User: A phenylalanine flanked by two glycines sits in a loop of my target, an MBL fold metallo-hydrolase from Gammaproteobacteria. What does an 88-residue minibinder need at this site?

Target sequence: MEFCSLGSGSRSNALLARSHTSCVLIDCGFGPRELDRRLAQRSMHPRDIDGILVTHEHSDHVGGVAAVARRHGIPVFATVGTAKAARFDGLRVEVLLAEREVRVGDIDVLPVTVPHDAREPCQFVLSHRSRRLGVLTDLGTVTPSVRASYACCDALVLEANHDPDMLANGPYPWPLKQRVGGAYGHLSNSQAAVLLASVERSALQHVVAAHLSEQNNAPALARSALEGVLNGSAAQLHLADQESGCEWLRIA

Starting binder: MRRYRRYSSEELSEIENGPDGPELARELLREKFGGEIPEDIEEIFAILAVEFVRDKRELGFDDEEISELLDDFFDRLYEELERYRRRR

Predicted structure:
């Protein structure tokens, strides 16, 4: 199984995961033309996508989903709350239920409920044969259920949204600071490090720091927070950014 | 049944790049919400709307798609204002 980010950050998010025979797109904040361009950079075409998994209805995750799905006839997988909030009426929507595995091609998908300011948000664990990819972005805190579901992954795409000091001292109005840093907001770099310290790391091959805030973070701060946790393990740390995401990573 | 306000290519172009873009966005917010938004908050929402349209253009959306996204964005901004008012 391989995965890459087409872009990660405050403006738009999209992630690909594939086997030899199947490919899923997780979220899409890009319009169809920009998605085509970014797919082409990965030697992919929208027709290669067997399903679009949607985490929640915020526009940086969902803004392009309806247009892309309509244009290419791609089924959309979403919770009922997300599908209603995103107004997916008239699309082919496959309903996701939290903690109920579904299959897209030969990829198994487990939706995991997360605390985030959305109607019915989830994140995903993808499985192909004996390999697990955990995708865990856009959550305000790590619950016991999240910890259990992400404990044993071979690769992890993990939110490291903000440095707490940059958020506190930054230009955002106080209500927005509270929302970003609160239990239904986003993980700080230090919260991401705490989660990473709590998971089984012996099989972990890749960690991708994702959803970094342009305003309230820096690549060096995110790397510094996570690097120490991975010392002594074989896992490689990567950063996904808004302009180029990250290149294909193989789970061996 | 949800009704959408459809914004024209001309309205979107003015919001995005016109000299009166923020003022047009304020007028559209007043039209949609009946002037219930305080003037200082309305100014902030107008600036956010201009940035929203520019951002969606950069992300590869066409005018029809941006029109739908902008109308939804206005609804979400208004919901945030209502949430703030309830907190007192």
């Amino acid at each position: 199984m391989e995965f890459c980010s087409l872009g990660s950050g405050s403006r738009s998010n999209a992630l690909l995961a594939r086997s030899h025979t199947s490919c899923v797109l997780i979220d899409c904040g890009f319009g169809p033309r920009e998605l085509d361009r970014r797919l082409a950079q990965r030697s992919m075409h929208p027709r290669d996508i067997d399903g679009i998994l949607v985490t929640h209805e915020h526009s940086d995750h969902v803004g392009g989903v309806a247009a892309v799905a309509r244009r290419h006839g791609i089924p959309v997988f979403a919770t009922v709350g997300t599908a209603k909030a995103a107004r997916f009426d008239g699309l082919r929507v496959e309903v996701l239920l939290a903690e109920r595995e579904v299959r897209v091609g030969d990829i198994d998908v487990l939706p995991v409920t997360v605390p985030h300011d959305a109607r019915e948000p989830c994140q995903f664990v993808l499985s192909h044969r004996s390999r697990r990819l955990g995708v865990l972005t856009d959550l305000g805190t790590v619950t016991p259920s999240v910890r259990a579901s992400y404990a044993c992954c071979d690769a992890l795409v993990l939110e490291a949204n903000h440095d707490p000091d940059m958020l506190a001292n930054g230009p955002y109005p106080w209500p927005l600071k509270q929302r970003v840093g609160g239990a239904y907001g986003h993980l700080s770099n230090s919260q991401a490090a705490v989660l990473l310290a709590s998971v089984e790391r012996s099989a972990l091959q890749h960690v991708v720091a994702a959803h970094l805030s342009e305003q309230n973070n820096a690549p060096a701060l995110a790397r510094s927070a996570l690097e120490g946790v991975l010392n002594g393990s074989a896992a490689q740390l990567h950063l996904a950014d808004q302009e180029s995401g990250c290149e294909w990573l193989r789970i061996a | 049944m949800r009704r959408y306000r459809r914004y024209s290519s001309e309205e979107l172009s003015e919001i995005e790049n016109g000299p009166d873009g923020p003022e047009l966005a304020r007028e559209l917010l007043r039209e949609k919400f009946g002037g219930e938004i305080p003037e200082d908050i309305e100014e902030i929402f107008a600036i956010l709307a201009v940035e929203f349209v520019r951002d969606k253009r950069e992300l590869g959306f066409d005018d029809e798609e941006i029109s739908e996204l902008l109308d939804d964005f206005f609804d979400r901004l208004y919901e945030e204002l209502e949430r703030y008012r309830r907190r007192r």

Advisor: Every structure and binding outcome discussed here is computed rather than measured. The starting binder has no reliable placement on the target. Each variant is compared with the reference, the best design up to that point.

User: What happens with binder mutations Leu59Asp and Asp72Asn?

Advisor: Neither Leu59 in helix 3 nor Asp72 in helix 4 has assignable contacts beforehand. The pair is predicted to be advantageous and gives the new reference. Asp59 lies against target Gly31, hydrogen bonds to its backbone and forms a main-chain bond with target Arg33, while Asn72 rests on target Arg87. Either mutation could be responsible.

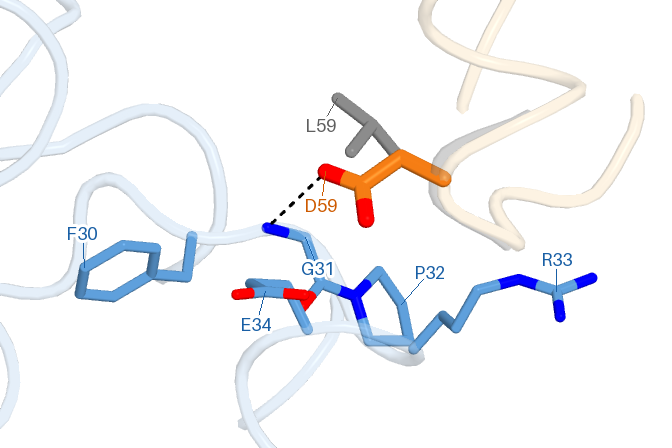
Leu59Asp near target Phe30 to Glu34, with the old binder overlaid on the new pose, the old side chain gray, the new one orange and the target blue. In every panel, a dashed line is a polar contact in that particular model; the text counts only contacts that most of the models share.

User: And Asp59Ser?

Advisor: This removes the aspartate bonded to target Gly31. The modelled interaction gets weaker, so Asp59 stays. The binder's placement becomes uncertain, perhaps because serine is too short to preserve that contact.

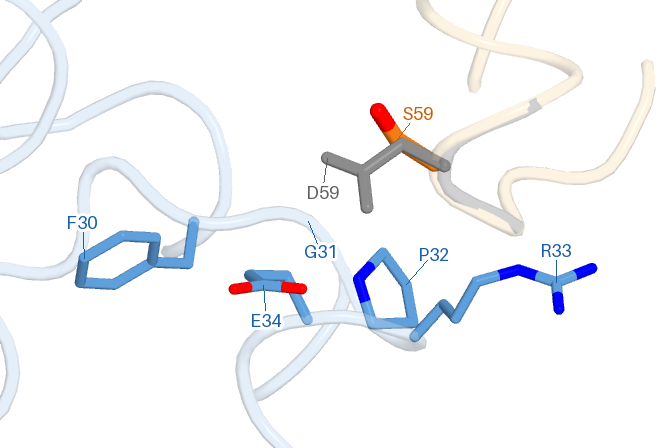
Asp59Ser overlaid on the earlier pose, beside target Phe30 to Glu34.

User: What about Tyr4Gly with Leu69Lys?

Advisor: Loop residue Tyr4 leans on target Arg87 and hydrogen bonds to target Asp89; Leu69 in helix 4 grazes target Gly63. The predicted effect is strongly negative, and neither is kept. No dependable arrangement remains, possibly through loss of the ring, a charge at a close approach, or both.

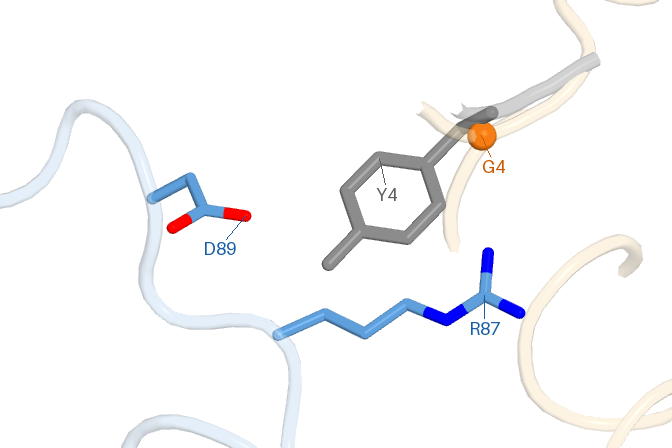
Tyr4Gly overlaid on the earlier pose, with target Arg87 and Asp89.

User: How do Asp62Gln, Leu69Ser and Asp75Gln fare?

Advisor: Loop residue Asp62 brushes target Arg71, Leu69 skims target Gly63, and Asp75 in helix 4 forms a salt bridge with target Arg87. The trio is predicted to be very damaging and is dropped. Docking becomes unresolved. Losing the charge pair is a plausible cause, though this variant also removes Leu69 again.

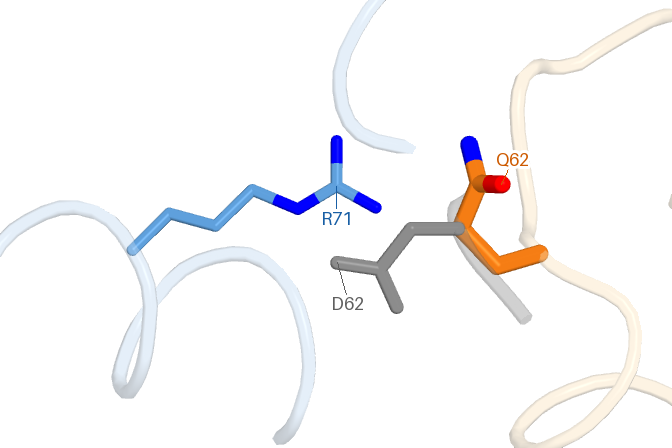
Asp62Gln beside target Arg71.

User: What of Asp59Met plus Asp71Leu?

Advisor: Asp59 bonds to the target's Gly31 backbone, and Asp71 in helix 4 pairs with target Arg87. The modelled interaction gets much weaker, leaving the reference unchanged. The binder has no settled position, perhaps because neither nonpolar side chain can replace those polar contacts.

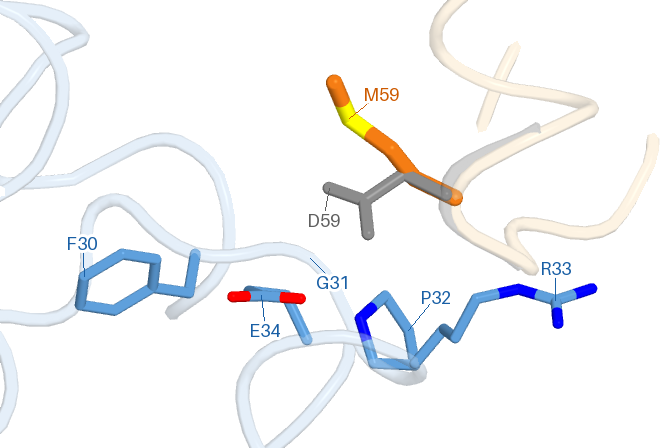
Asp59Met overlaid on the earlier pose, near target Phe30 to Glu34.

User: What does Gly18Ser do?

Advisor: Gly18 lies in a binder loop without lasting target contact. The mutation is predicted to be tolerated, with essentially no change, and is not adopted. Ser18 also finds no partner, although binder Asp59 adds a hydrogen bond to the target's Glu34 backbone.

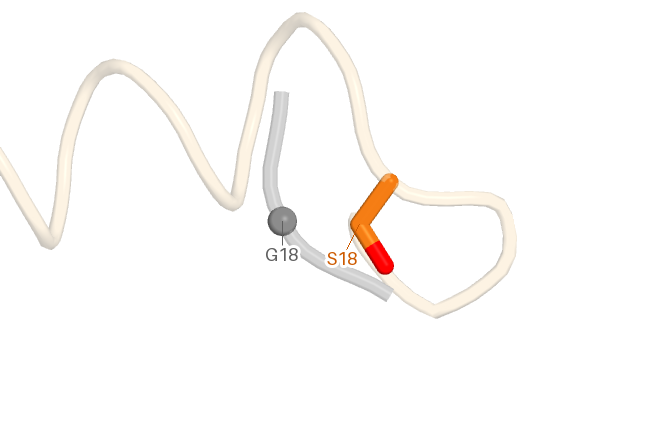
Gly18Ser, with no target residue near enough to draw.

User: And Asp59Gln?

Advisor: The aspartate against target Gly31 and Arg33 is again replaced. The predicted effect is negative, so the reference stands. Placement is unreliable, suggesting that a longer, neutral amide cannot reproduce aspartate's fit.

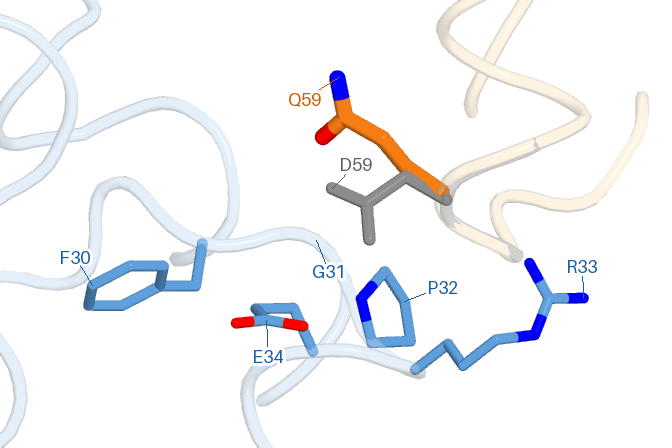
Asp59Gln beside target Phe30 to Glu34.

User: What about Leu24Phe with Asp59Leu?

Advisor: Leu24 in helix 2 has no regular partner, while Asp59 holds those same backbone bonds. The modelled interaction gets stronger, and both mutations enter the reference.

The binder settles differently. Leu59 nestles against target Arg11, Ser12 and Phe30, with a main-chain bond to Gly31, while Phe24 stays unengaged. Binder Phe52 and Lys56 gain contacts with target Ser59, and binder Glu58 trades target Arg33 for a salt bridge with Arg11. Binder Gly60 loses its bond to target Arg71, and binder Phe61 leaves target Pro32.

Leucine's packing seems to suit this arrangement, as aspartate's bonding suits the earlier one. Yet the starting binder also has Leu59, so Asn72, Phe24 or both must contribute.

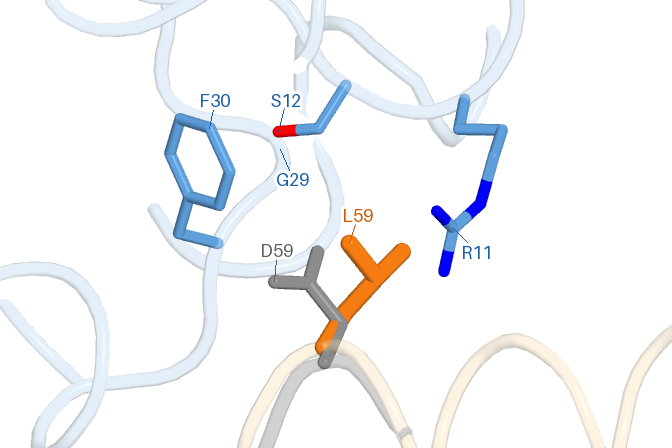
Asp59Leu with the old binder overlaid on the new pose, near target Arg11, Ser12, Gly29 and Phe30.

User: How does Asp71Glu compare?

Advisor: Asp71 forms a salt bridge with target Arg87. Lengthening it is predicted to be damaging, so aspartate remains. Glu71 holds no stable contact; binder Phe52 and Asn72 lose their links to target Ser59 and Ala85, although binder Tyr84 reaches target Trp174. Side-chain length apparently matters here even when charge is preserved.

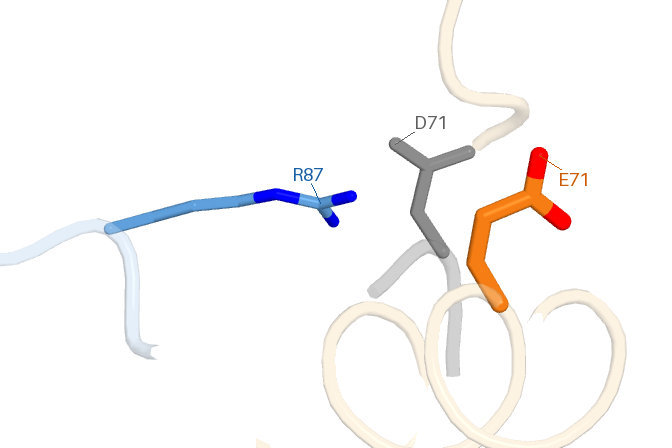
Asp71Glu beside target Arg87.

User: And Phe61Asn with Tyr84Ile?

Advisor: Loop residue Phe61 lies across target Gly29, Phe30, Gly31, Gly63 and Gly64, whereas Tyr84 in helix 4 has no persistent partner. The predicted effect is strongly negative, and both are discarded. No clear docking survives. Glycines expose backbone that a flat ring can cover, so losing Phe61 is the likelier cause, though it is not isolated.

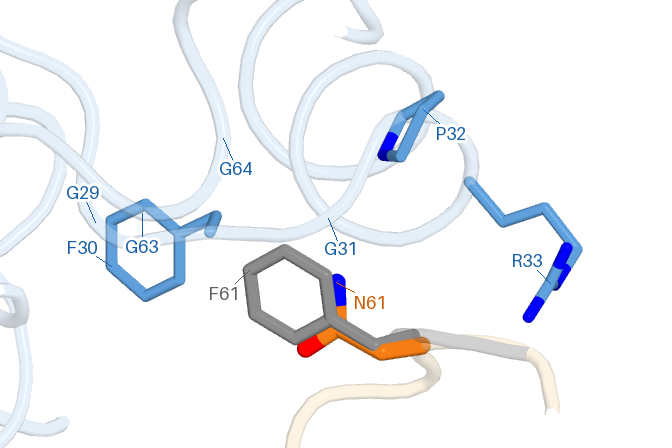
Phe61Asn overlaid on the earlier pose, with target Gly29 to Arg33, Gly63 and Gly64.

User: What happens when Gly18Ser accompanies Ile41Met?

Advisor: Neither Gly18 nor Ile41, in helix 3, touches the target consistently. This variant is predicted to be advantageous and becomes the reference. Met41 reaches target Pro175, while Ser18 remains free. Since Gly18Ser alone is neutral in an earlier reference, methionine's longer nonpolar chain probably supplies the gain.

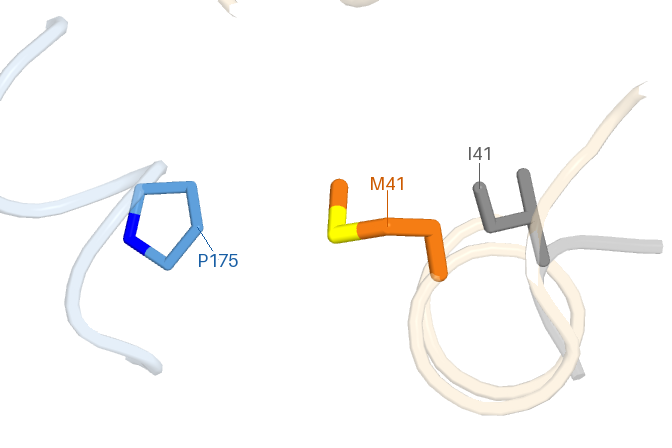
Ile41Met beside target Pro175.

User: What about Asp55Tyr and Leu59Gly?

Advisor: In helix 3, Asp55 rests on target Arg11, and Leu59 on target Arg11, Ser12 and Phe30. The modelled interaction gets weaker, so neither carries forward. Tyr55 still meets Arg11, and binder Lys56 adds packing against target Ser59, but Gly59 keeps only the main-chain bond to target Gly31. The missing leucine bulk may explain the decline.

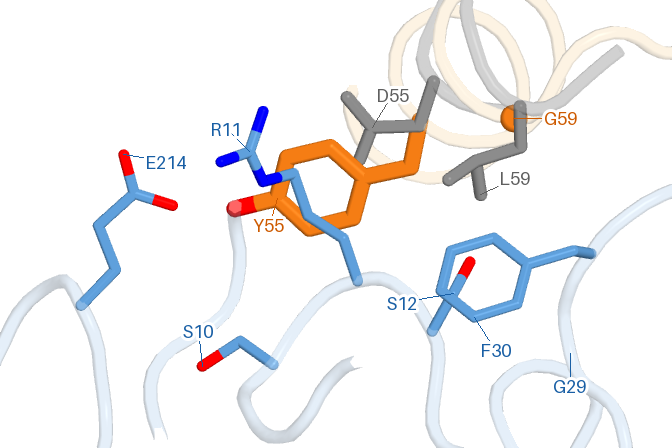
Leu59Gly and Asp55Tyr near target Arg11, Ser12, Phe30 and Glu214.

User: And Pro19Gln?

Advisor: Pro19 is a loop residue with no sustained target contact. The predicted effect is positive, and Gln19 is retained. It has no partner either, but binder Ile44 gains contact with target Leu176. Local contacts do not explain this result.

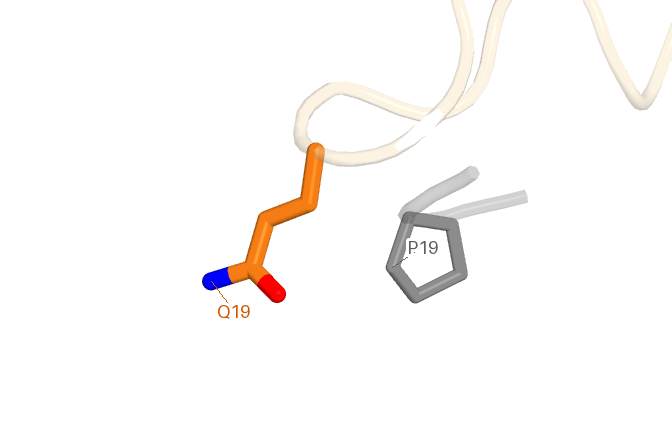
Pro19Gln, with no target residue close enough to show.

User: How about Pro22Glu, Phe33Leu and Leu81Gln?

Advisor: Pro22 and Phe33 in helix 2 and Leu81 in helix 4 all lack stable target contacts. Together the mutations are predicted to be advantageous, and all join the reference. Of the three, only Gln81 engages, hydrogen bonding to target Arg179. Binder Tyr84 also meets that arginine, while binder Glu80 loses its salt bridge to it. Binder Ile44 leaves target Leu176, and binder Lys56 loses its bond to the target's Ser59 backbone. The new amide may help, but its share cannot be separated.

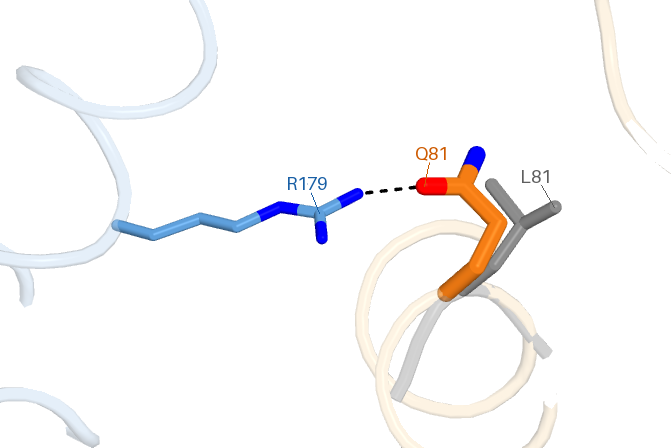
Leu81Gln beside target Arg179.

User: What do Leu59Val and Gly60Glu do?

Advisor: Leu59 covers target Arg11, Ser12 and Phe30, and loop residue Gly60 skims target Gly31 to Glu34. The modelled interaction gets far weaker, and the reference holds. Val59 reaches only Phe30, while Glu60 pairs with target Arg37 but approaches the like-charged Glu34. Contacts appear at target Pro173 and Leu176, but binder Tyr4 and Met41 lose their packing. Valine's shorter reach, repulsion or lost glycine flexibility could each contribute.

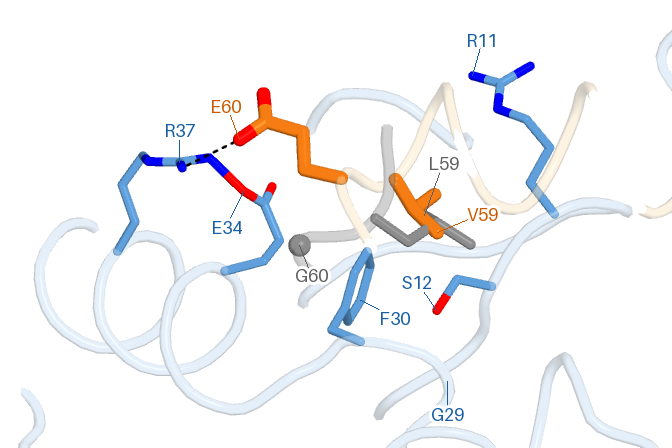
Leu59Val and Gly60Glu near target Arg11, Phe30, Glu34 and Arg37.

User: And Arg83Gln?

Advisor: Arg83 in helix 4 grips target Asp117 through a salt bridge and a bond to its backbone, and rests on target Ala118. The mutation is predicted to be damaging, so arginine stays. Gln83 merely brushes Ala118. Binder Lys56 and Glu80 recover their earlier bonds, but Gln81 loses target Arg179. Arginine's charge and reach probably both count.

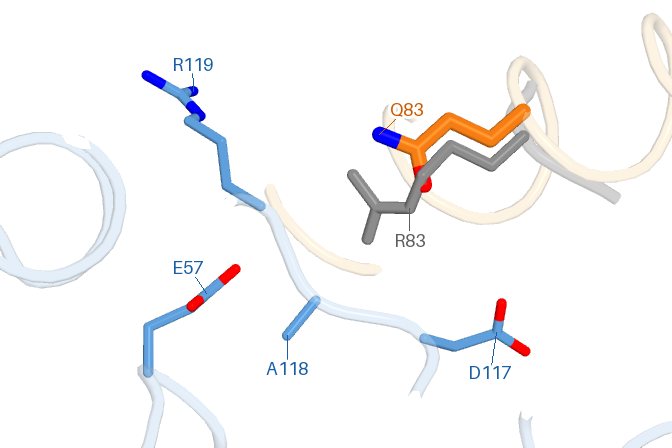
Arg83Gln near target Glu57, Asp117, Ala118 and Arg119.

User: Which design comes out best, and what does this target want?

Advisor: The best carries Gly18Ser, Pro19Gln, Pro22Glu, Leu24Phe, Phe33Leu, Ile41Met, Asp72Asn and Leu81Gln. Its modelled interaction is far stronger than the starting binder's, and its interface is predicted with confidence.

Final binder: MRRYRRYSSEELSEIENSQDGEEFARELLREKLGGEIPEDMEEIFAILAVEFVRDKRELGFDDEEISELLDNFFDRLYEEQERYRRRR

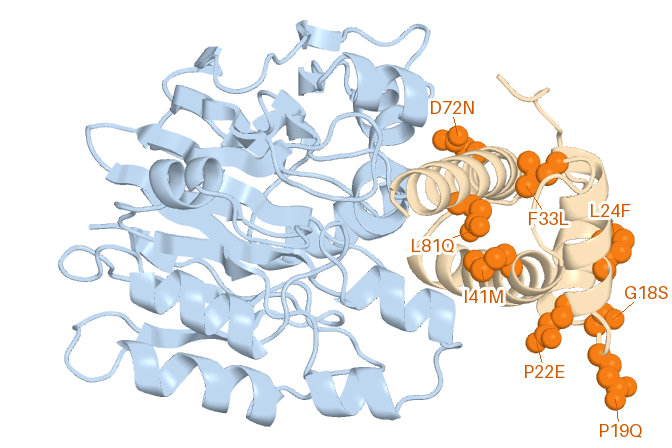
The final complex, with the target pale blue, the binder pale orange and side chains that differ from the start as orange spheres.

Around target Phe30, the predictions favor nonpolar bulk: leucine at binder position 59 and, probably, an aromatic ring at 61, with glycine between them. Target Arg87 is best served by short acids at binder positions 71 and 75, alongside Asn72 and Tyr4, while target Asp117 favors arginine at 83. Methionine at 41 against target Pro175 and glutamine at 81 against target Arg179 appear useful, though neither is tested alone.

The predictions argue against lengthening binder Asp71 or replacing Arg83 with a neutral amide. With less certainty, because the mutations come in groups, they also disfavor shrinking Leu59, putting an acid at 60, making Phe61 or Leu69 polar, and removing the ring or acids that face target Arg87.